Swaps at a loop-rich site: a nanobody against a Knr4/Smi1-like domain

A leucine sits on a loop of the target, between a glycine and a threonine, and gives a binder something greasy to cover amid mostly polar surroundings. The target is a Knr4/Smi1-like domain-containing protein from Bacillota, and the binder is a nanobody. Every structure and every verdict on binding here is computed; nothing has been measured in the laboratory. Each step makes its swaps in the best design so far, called the parent, and residues are numbered sequentially along each chain.

Target sequence: MVIDMNNISWKRVKPLQNSIEEFEKEQGLTIPNVLKELIQLHNGGRPSPNIFSTLSGKEVEMKALLSYNKQDIENIYKVIGYFKEQFNGKLLPFATEPSGDYFCLNLNNLSIVYWEHETNEISEVAKYGDSAYASFGLRNDES
Starting binder sequence: EVQLVESGGGLVQAGGSLRLSCVASGITISNALMAWYRQPPGNERDWVATIWGDYINYADSVKGRFTVSRDNAKNTLYLQMNSLEPEDTATYYCYDISRNIWGQGTLVTVSS

In the starting model, binder W52 covers that leucine, L29, along with target G89, L92 and L107. Binder N31 pairs with T30 through its backbone, Y55 lies on K84, N88 and G89, and N57 hydrogen-bonds to N88. Binder I97 rests on L110.

Q: Up, down, or flat: predicted binding after T to V at position 50 and S to L at position 98?

A: Down, by a wide margin, so the parent stays. In the parent, T50 hydrogen-bonds to target N108 and S98 packs against P32. With both swaps the model settles on no reliable pose, so the new contacts can't be read. One likely factor is that valine has no hydroxyl to offer N108, but the two swaps aren't separated.

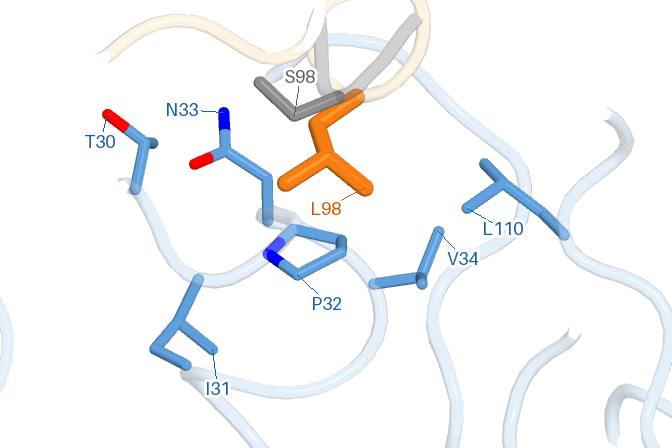
Close-up of S to L at position 98 laid onto the parent's pose, with the old side chain gray, the new one orange and target residues T30, I31, P32, N33, V34 and L110 blue. Throughout, dashed lines are the polar contacts of just the one model drawn; some don't hold up in repeat predictions, and the text doesn't count them.

Q: Do L to V at position 33, I to V at position 97 and I to E at position 101 together impair predicted binding to the target?

A: No, they are expected to improve it, and all three carry forward. V33 keeps its contact with target L107 and trades P32 for L29, while V97 stays on L110. E101, like the isoleucine before it, has no steady contact. Elsewhere S98 gains a hydrogen bond to the backbone of T30 and W52 reaches K84, though N31 loses its packing on G28 and L29. Perhaps the slimmer side chains let the loops settle closer; which swap matters is unknown.

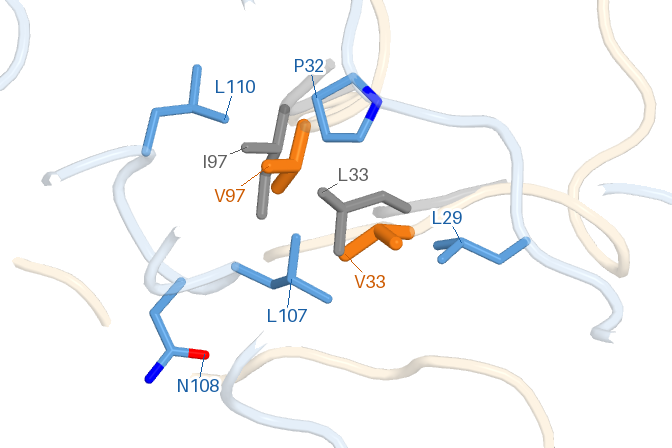
Close-up of L to V at position 33 and I to V at position 97, with target residues L29, P32, L107, N108 and L110.

Q: How would predicted binding shift if the binder took on A to Y at position 32, T to I at position 50 and V to L at position 97?

A: It would probably weaken greatly, and the parent is kept. A32 only just reaches target T30, T50 holds its hydrogen bond to N108, and V97 packs on L110. No dependable pose emerges for the new trio. As with valine earlier, isoleucine can't make T50's hydrogen bond, which may contribute, as may the bulk of Y32.

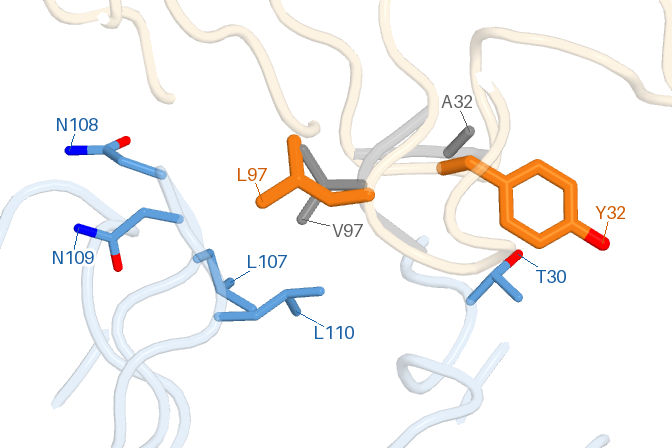
Close-up of V to L at position 97 and A to Y at position 32 laid onto the parent's pose, with target residues T30, L107, N108, N109 and L110.

Q: Do S to Y at position 98 and R to N at position 99 improve modelled complementarity at the interface?

A: No, predicted binding worsens sharply, and neither swap is kept. The parent's S98 hydrogen-bonds to the backbone of target T30, packs on T30, and pairs backbone to backbone with N33; R99 also packs on T30. The altered design has no trustworthy pose. Tyrosine is probably too large for the place a small serine fills, though the loss of R99 could matter too.

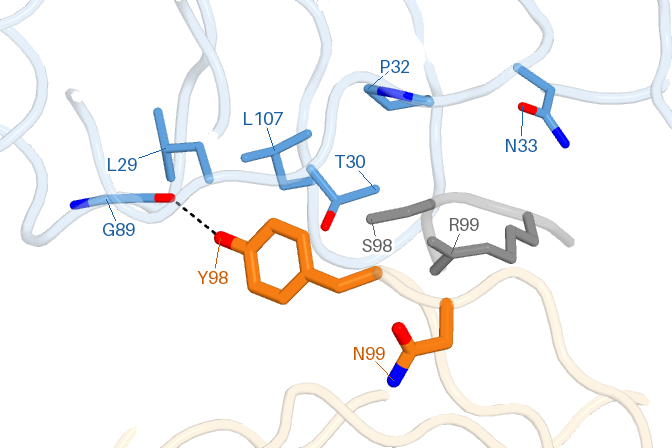
Close-up of S to Y at position 98 and R to N at position 99, with target residues L29, T30, P32, N33, G89 and L107.

Q: Suppose S to R at position 30, I to D at position 56 and V to L at position 97 were present. Would this binder become a poorer predicted binder of the target?

A: No, a better one, and all three swaps join the parent. L97 now packs on target P32, N108 and N109 as well as L110, plausibly because leucine is the larger greasy side chain. D56 keeps the backbone hydrogen bond to N88 that I56 made, and R30 finds no steady partner. N31 and W52 both pack on G28 now, while W52 gives up its hydrogen bond to that residue's backbone. L97 also appeared in the failed step with Y32 and I50, so those two are the likelier culprits there.

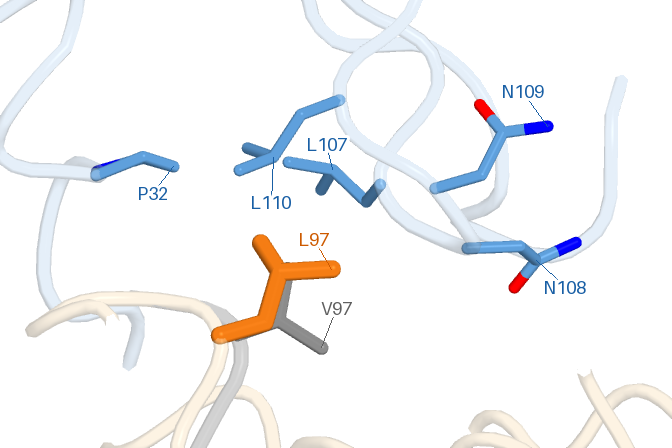
Close-up of V to L at position 97, with target residues P32, L107, N108, N109 and L110.

Q: If you can, please tell me: with D to E at position 56 and Y to V at position 95, does the binder become less sticky toward the target, as predicted?

A: No, it is expected to become stickier, and both swaps carry forward. E56 makes the same backbone hydrogen bond to target N88 as D56 did. Y95 was only just within reach of L110, and V95 has no steady contact. L97 even loses its packing on P32, so the contacts don't explain the gain.

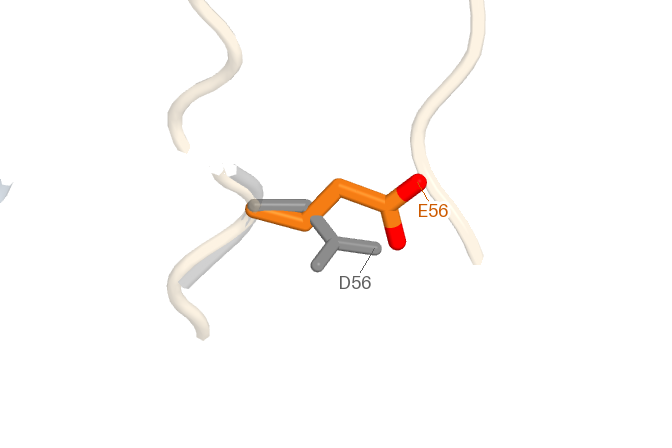
Close-up of D to E at position 56, where no target residue is close enough to be drawn.

Q: Up, down, or flat: predicted binding after Y to E at position 55, S to N at position 98 and N to T at position 100?

A: Down, and far down; the parent stands. Y55's packing on target K84, N88 and G89 gives way to a salt bridge from E55 to K90. N98 keeps the backbone pairing with N33 but loses the side-chain hydrogen bond to T30. T100 bonds to R139 instead of Y128 and the backbone of D141. The whole pose shifts, and N31 loses its packing on G28 and L29. One new charge pair probably can't repay the lost aromatic cover.

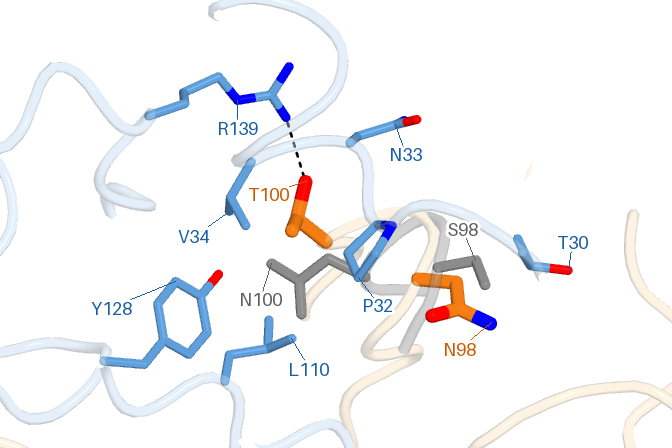
Close-up of N to T at position 100 and S to N at position 98, with target residues T30, P32, N33, V34, L110, Y128 and R139.

Q: Do W to Q at position 52, G to L at position 53 and N to S at position 57 impair predicted binding?

A: Yes, binding is expected to be severely impaired, and none is kept. W52 packs on target G28, L29, K84, G89 and L107 and hydrogen-bonds to the backbone of G89. G53 lies at the edge of G28, and N57 bonds to N88 through both its side chain and its backbone. The model can't place the new version reliably. Glutamine lacks tryptophan's broad aromatic face, a probable though not isolated cause.

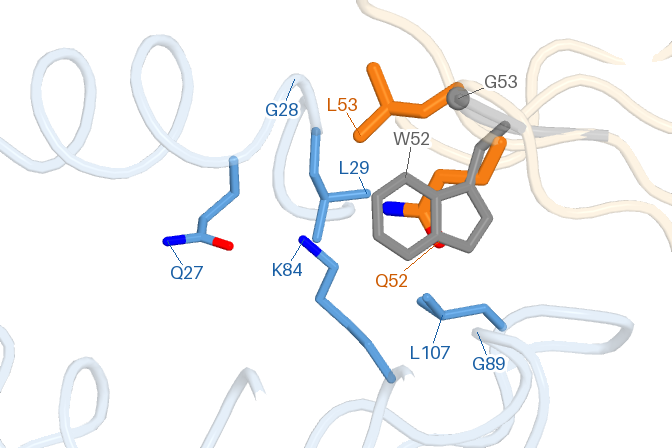
Close-up of W to Q at position 52 and G to L at position 53 laid onto the parent's pose, with target residues Q27, G28, L29, K84, G89 and L107.

Q: How would predicted binding shift if the binder took on N to K at position 31, G to L at position 53 and S to N at position 98?

A: It would likely weaken a great deal, leaving the parent unchanged. N31 packs on target G28 and L29 and hydrogen-bonds to T30 through its own backbone, and S98 is bonded to T30 and N33. With the swaps, no pose can be relied on. All three new side chains are larger than the old, so crowding is a fair guess.

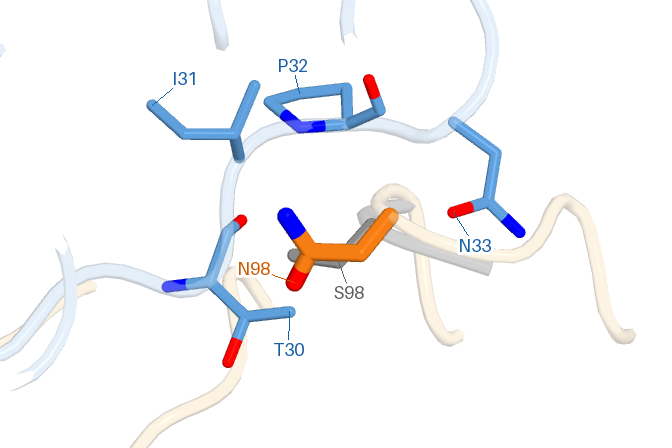
Close-up of S to N at position 98 laid onto the parent's pose, with target residues T30, I31, P32 and N33.

Q: Do W to T at position 52, L to Y at position 97 and N to V at position 100 improve modelled complementarity with the target?

A: No, predicted binding worsens markedly, and the parent remains. W52 is the broad cover over G28, L29 and their neighbors, L97 packs on target N108 and L110, and N100 hydrogen-bonds to Y128 and the backbone of D141. The changed binder yields no firm pose. Valine can't replace N100's hydrogen bonds and threonine can't match tryptophan's surface; either could contribute.

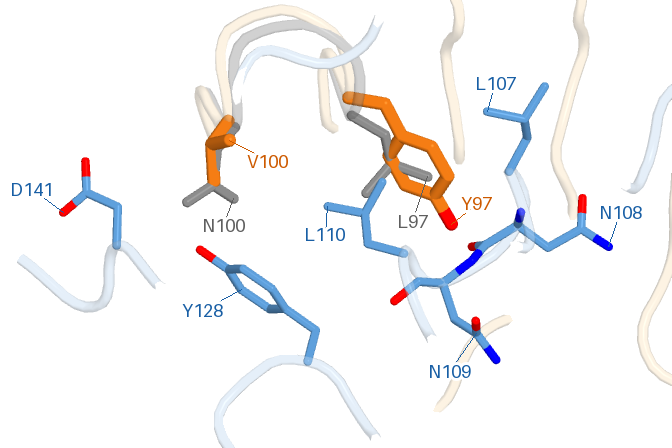
Close-up of L to Y at position 97 and N to V at position 100 laid onto the parent's pose, with target residues L107, N108, N109, L110, Y128 and D141.

Q: Suppose N to L at position 31 and N to R at position 57 were present. Would this binder become a poorer predicted binder?

A: Yes, a much poorer one, and both swaps are dropped. N31 sits against target G28, L29 and T30, while N57 hydrogen-bonds to N88 and its backbone. The model loses its grip on where the binder sits. Neither arginine here nor serine earlier carries the amide of N57, which may be what N88 favors.

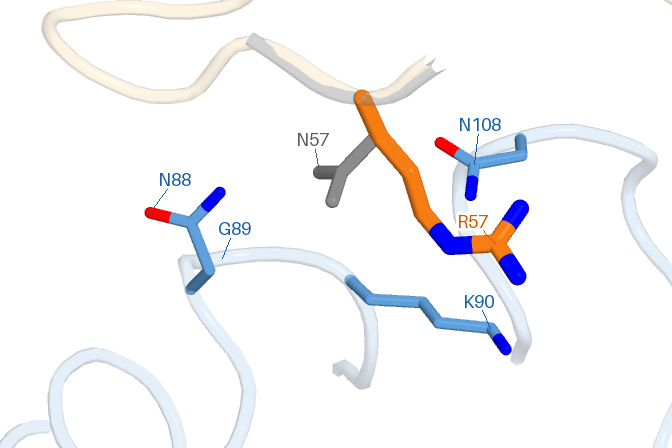
Close-up of N to R at position 57 laid onto the parent's pose, with target residues N88, G89, K90 and N108.

Q: If you can, please tell me: with Y to V at position 55 and S to A at position 98, does the binder become less sticky toward the target, as predicted?

A: Yes, far less sticky, so the parent holds. Y55 covers target K84, N88 and G89, and S98 hydrogen-bonds to the backbone of T30. The variant gives no convincing pose. Valine has no aromatic ring and alanine no hydroxyl, so both contacts are probably compromised.

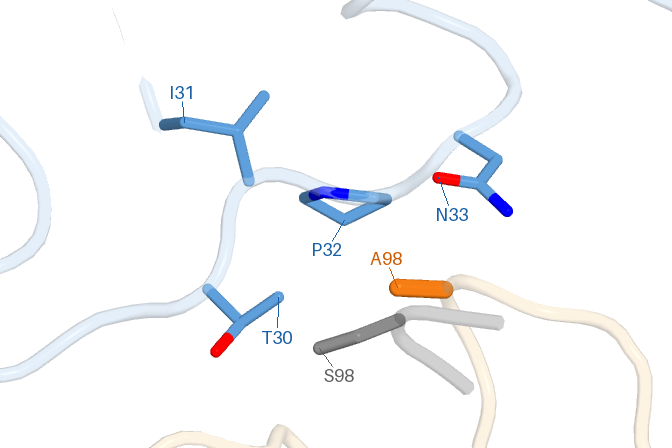
Close-up of S to A at position 98 laid onto the parent's pose, with target residues T30, I31, P32 and N33.

Q: Up, down, or flat: predicted binding after V to P at position 33, E to A at position 56 and S to D at position 98?

A: Down, again by a wide margin, and nothing is carried forward. P33 loses the packing on target L107, while A56 keeps the backbone hydrogen bond to N88. D98 gives up T30 for hydrogen bonds to N33 and the backbone of V34. W52 leaves G28 and K84, picking up L92 and the backbone of T30. The new bonds evidently don't compensate in the prediction, perhaps because aspartate brings a charge where a small neutral serine fits.

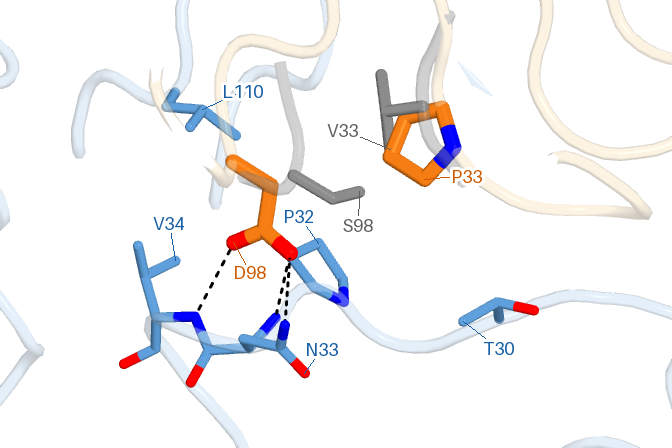
Close-up of S to D at position 98 and V to P at position 33, with the old binder laid onto the new pose and target residues T30, P32, N33, V34 and L110.

Q: Do N to I at position 31, S to A at position 98 and R to Y at position 99 impair predicted binding?

A: Yes, binding is expected to be badly impaired, and the parent is retained. N31 and S98 both engage target T30, and R99 now only brushes T30 and N33. No credible pose appears with the swaps in place. Alanine can't supply serine's hydrogen bond to T30, a likely contributor among three changes.

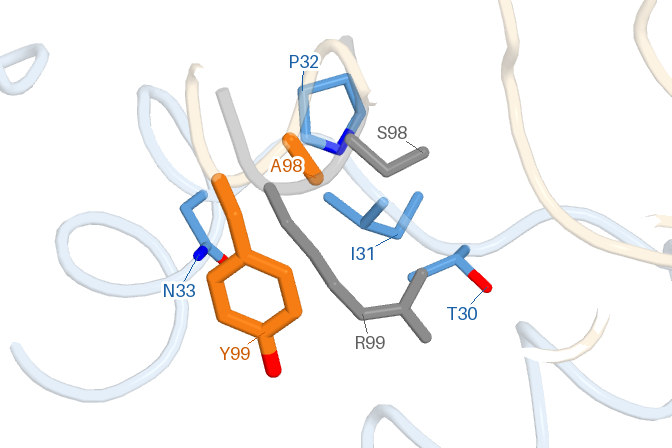
Close-up of S to A at position 98 and R to Y at position 99 laid onto the parent's pose, with target residues T30, I31, P32 and N33.

Q: How would predicted binding shift if the binder took on A to T at position 32, E to I at position 56 and L to E at position 97?

A: It would likely weaken heavily, and the parent is untouched. L97 packs on target N108 and L110, E56 meets N88 through its backbone, and A32 is at the margin of T30. The model offers no clear pose for the trio. A charged glutamate is a poor match for greasy L110, which makes it the leading suspect; isoleucine at 56 was already present in the starting design.

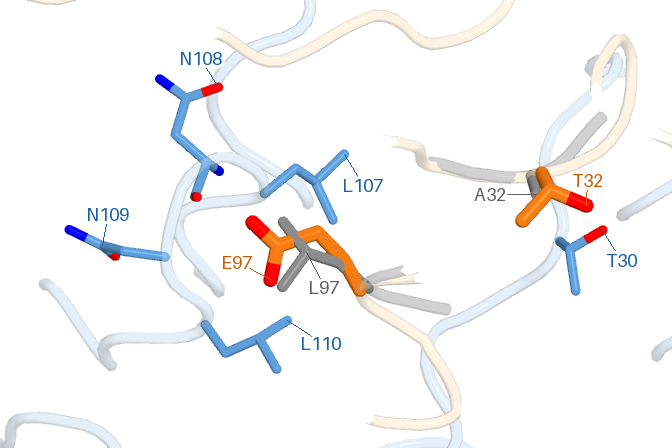
Close-up of L to E at position 97 and A to T at position 32 laid onto the parent's pose, with target residues T30, L107, N108, N109 and L110.

Q: Do N to H at position 31, W to S at position 52 and Y to R at position 55 improve modelled complementarity at the interface?

A: No, predicted binding worsens severely, and the parent stands. All three old residues pack on the target: N31 on G28 and L29, W52 on those two plus K84, G89 and L107, and Y55 on K84, N88 and G89. With them replaced, the pose is no longer dependable. Serine and arginine both lack an aromatic ring, so this face probably loses much of its cover.

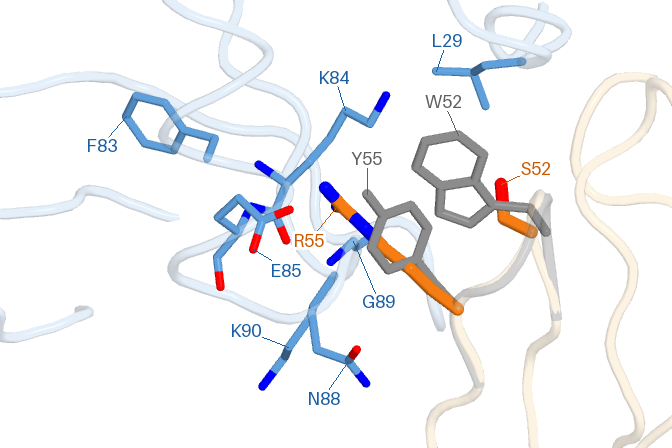
Close-up of W to S at position 52 and Y to R at position 55 laid onto the parent's pose, with target residues L29, F83, K84, E85, N88, G89 and K90.

The overall best is therefore the design that emerges from the step with E56 and V95. It differs from the start by R30, V33, E56, V95, L97 and E101, and is predicted to bind far better than the start.

Final binder sequence: EVQLVESGGGLVQAGGSLRLSCVASGITIRNAVMAWYRQPPGNERDWVATIWGDYENYADSVKGRFTVSRDNAKNTLYLQMNSLEPEDTATYYCVDLSRNEWGQGTLVTVSS

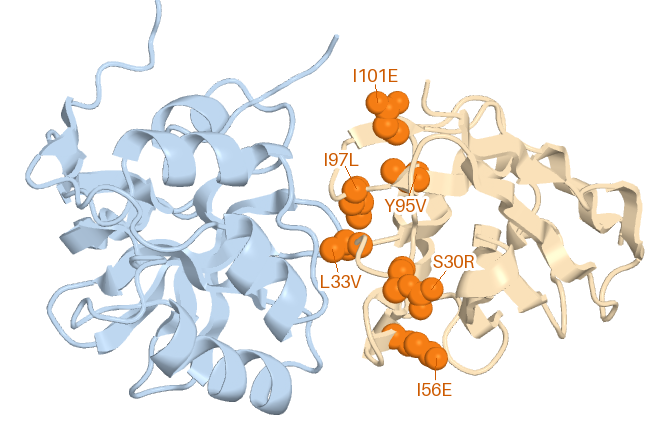
The whole final complex, with the target pale blue, the binder pale orange and the side chains that differ from the start shown as orange spheres.

What does this target want from a binder? The predictions favor broad aromatic cover first: W at 52 over G28, L29, K84, G89 and L107, and Y at 55 over K84, N88 and G89. Every smaller, charged or non-aromatic replacement tried there comes with a large predicted loss, though always alongside other swaps. Beside them, N31 and N57 look worth keeping, one against G28, L29 and T30, the other bonded to N88.

At 98 the predictions favor a small side chain with a hydroxyl: L, Y, N, D and A all appear in failed combinations. T50 and N100 seem to earn their places through hydrogen bonds, to N108 and to Y128 and D141. Position 97 wants a medium-sized greasy side chain against L110; V and L both occur in improved designs, while Y and E occur only in failures. V suits position 33, next to L107.

Positions 30, 56, 95 and 101 appear more forgiving, since changes there accompany gains without new direct contacts; at 56 the backbone, not the side chain, meets N88. What to avoid is bulk at 53 or 98, charge at 97, and trading the aromatic residues for a lone salt bridge. Because the swaps came in groups, each of these lessons is a leaning, not a proof.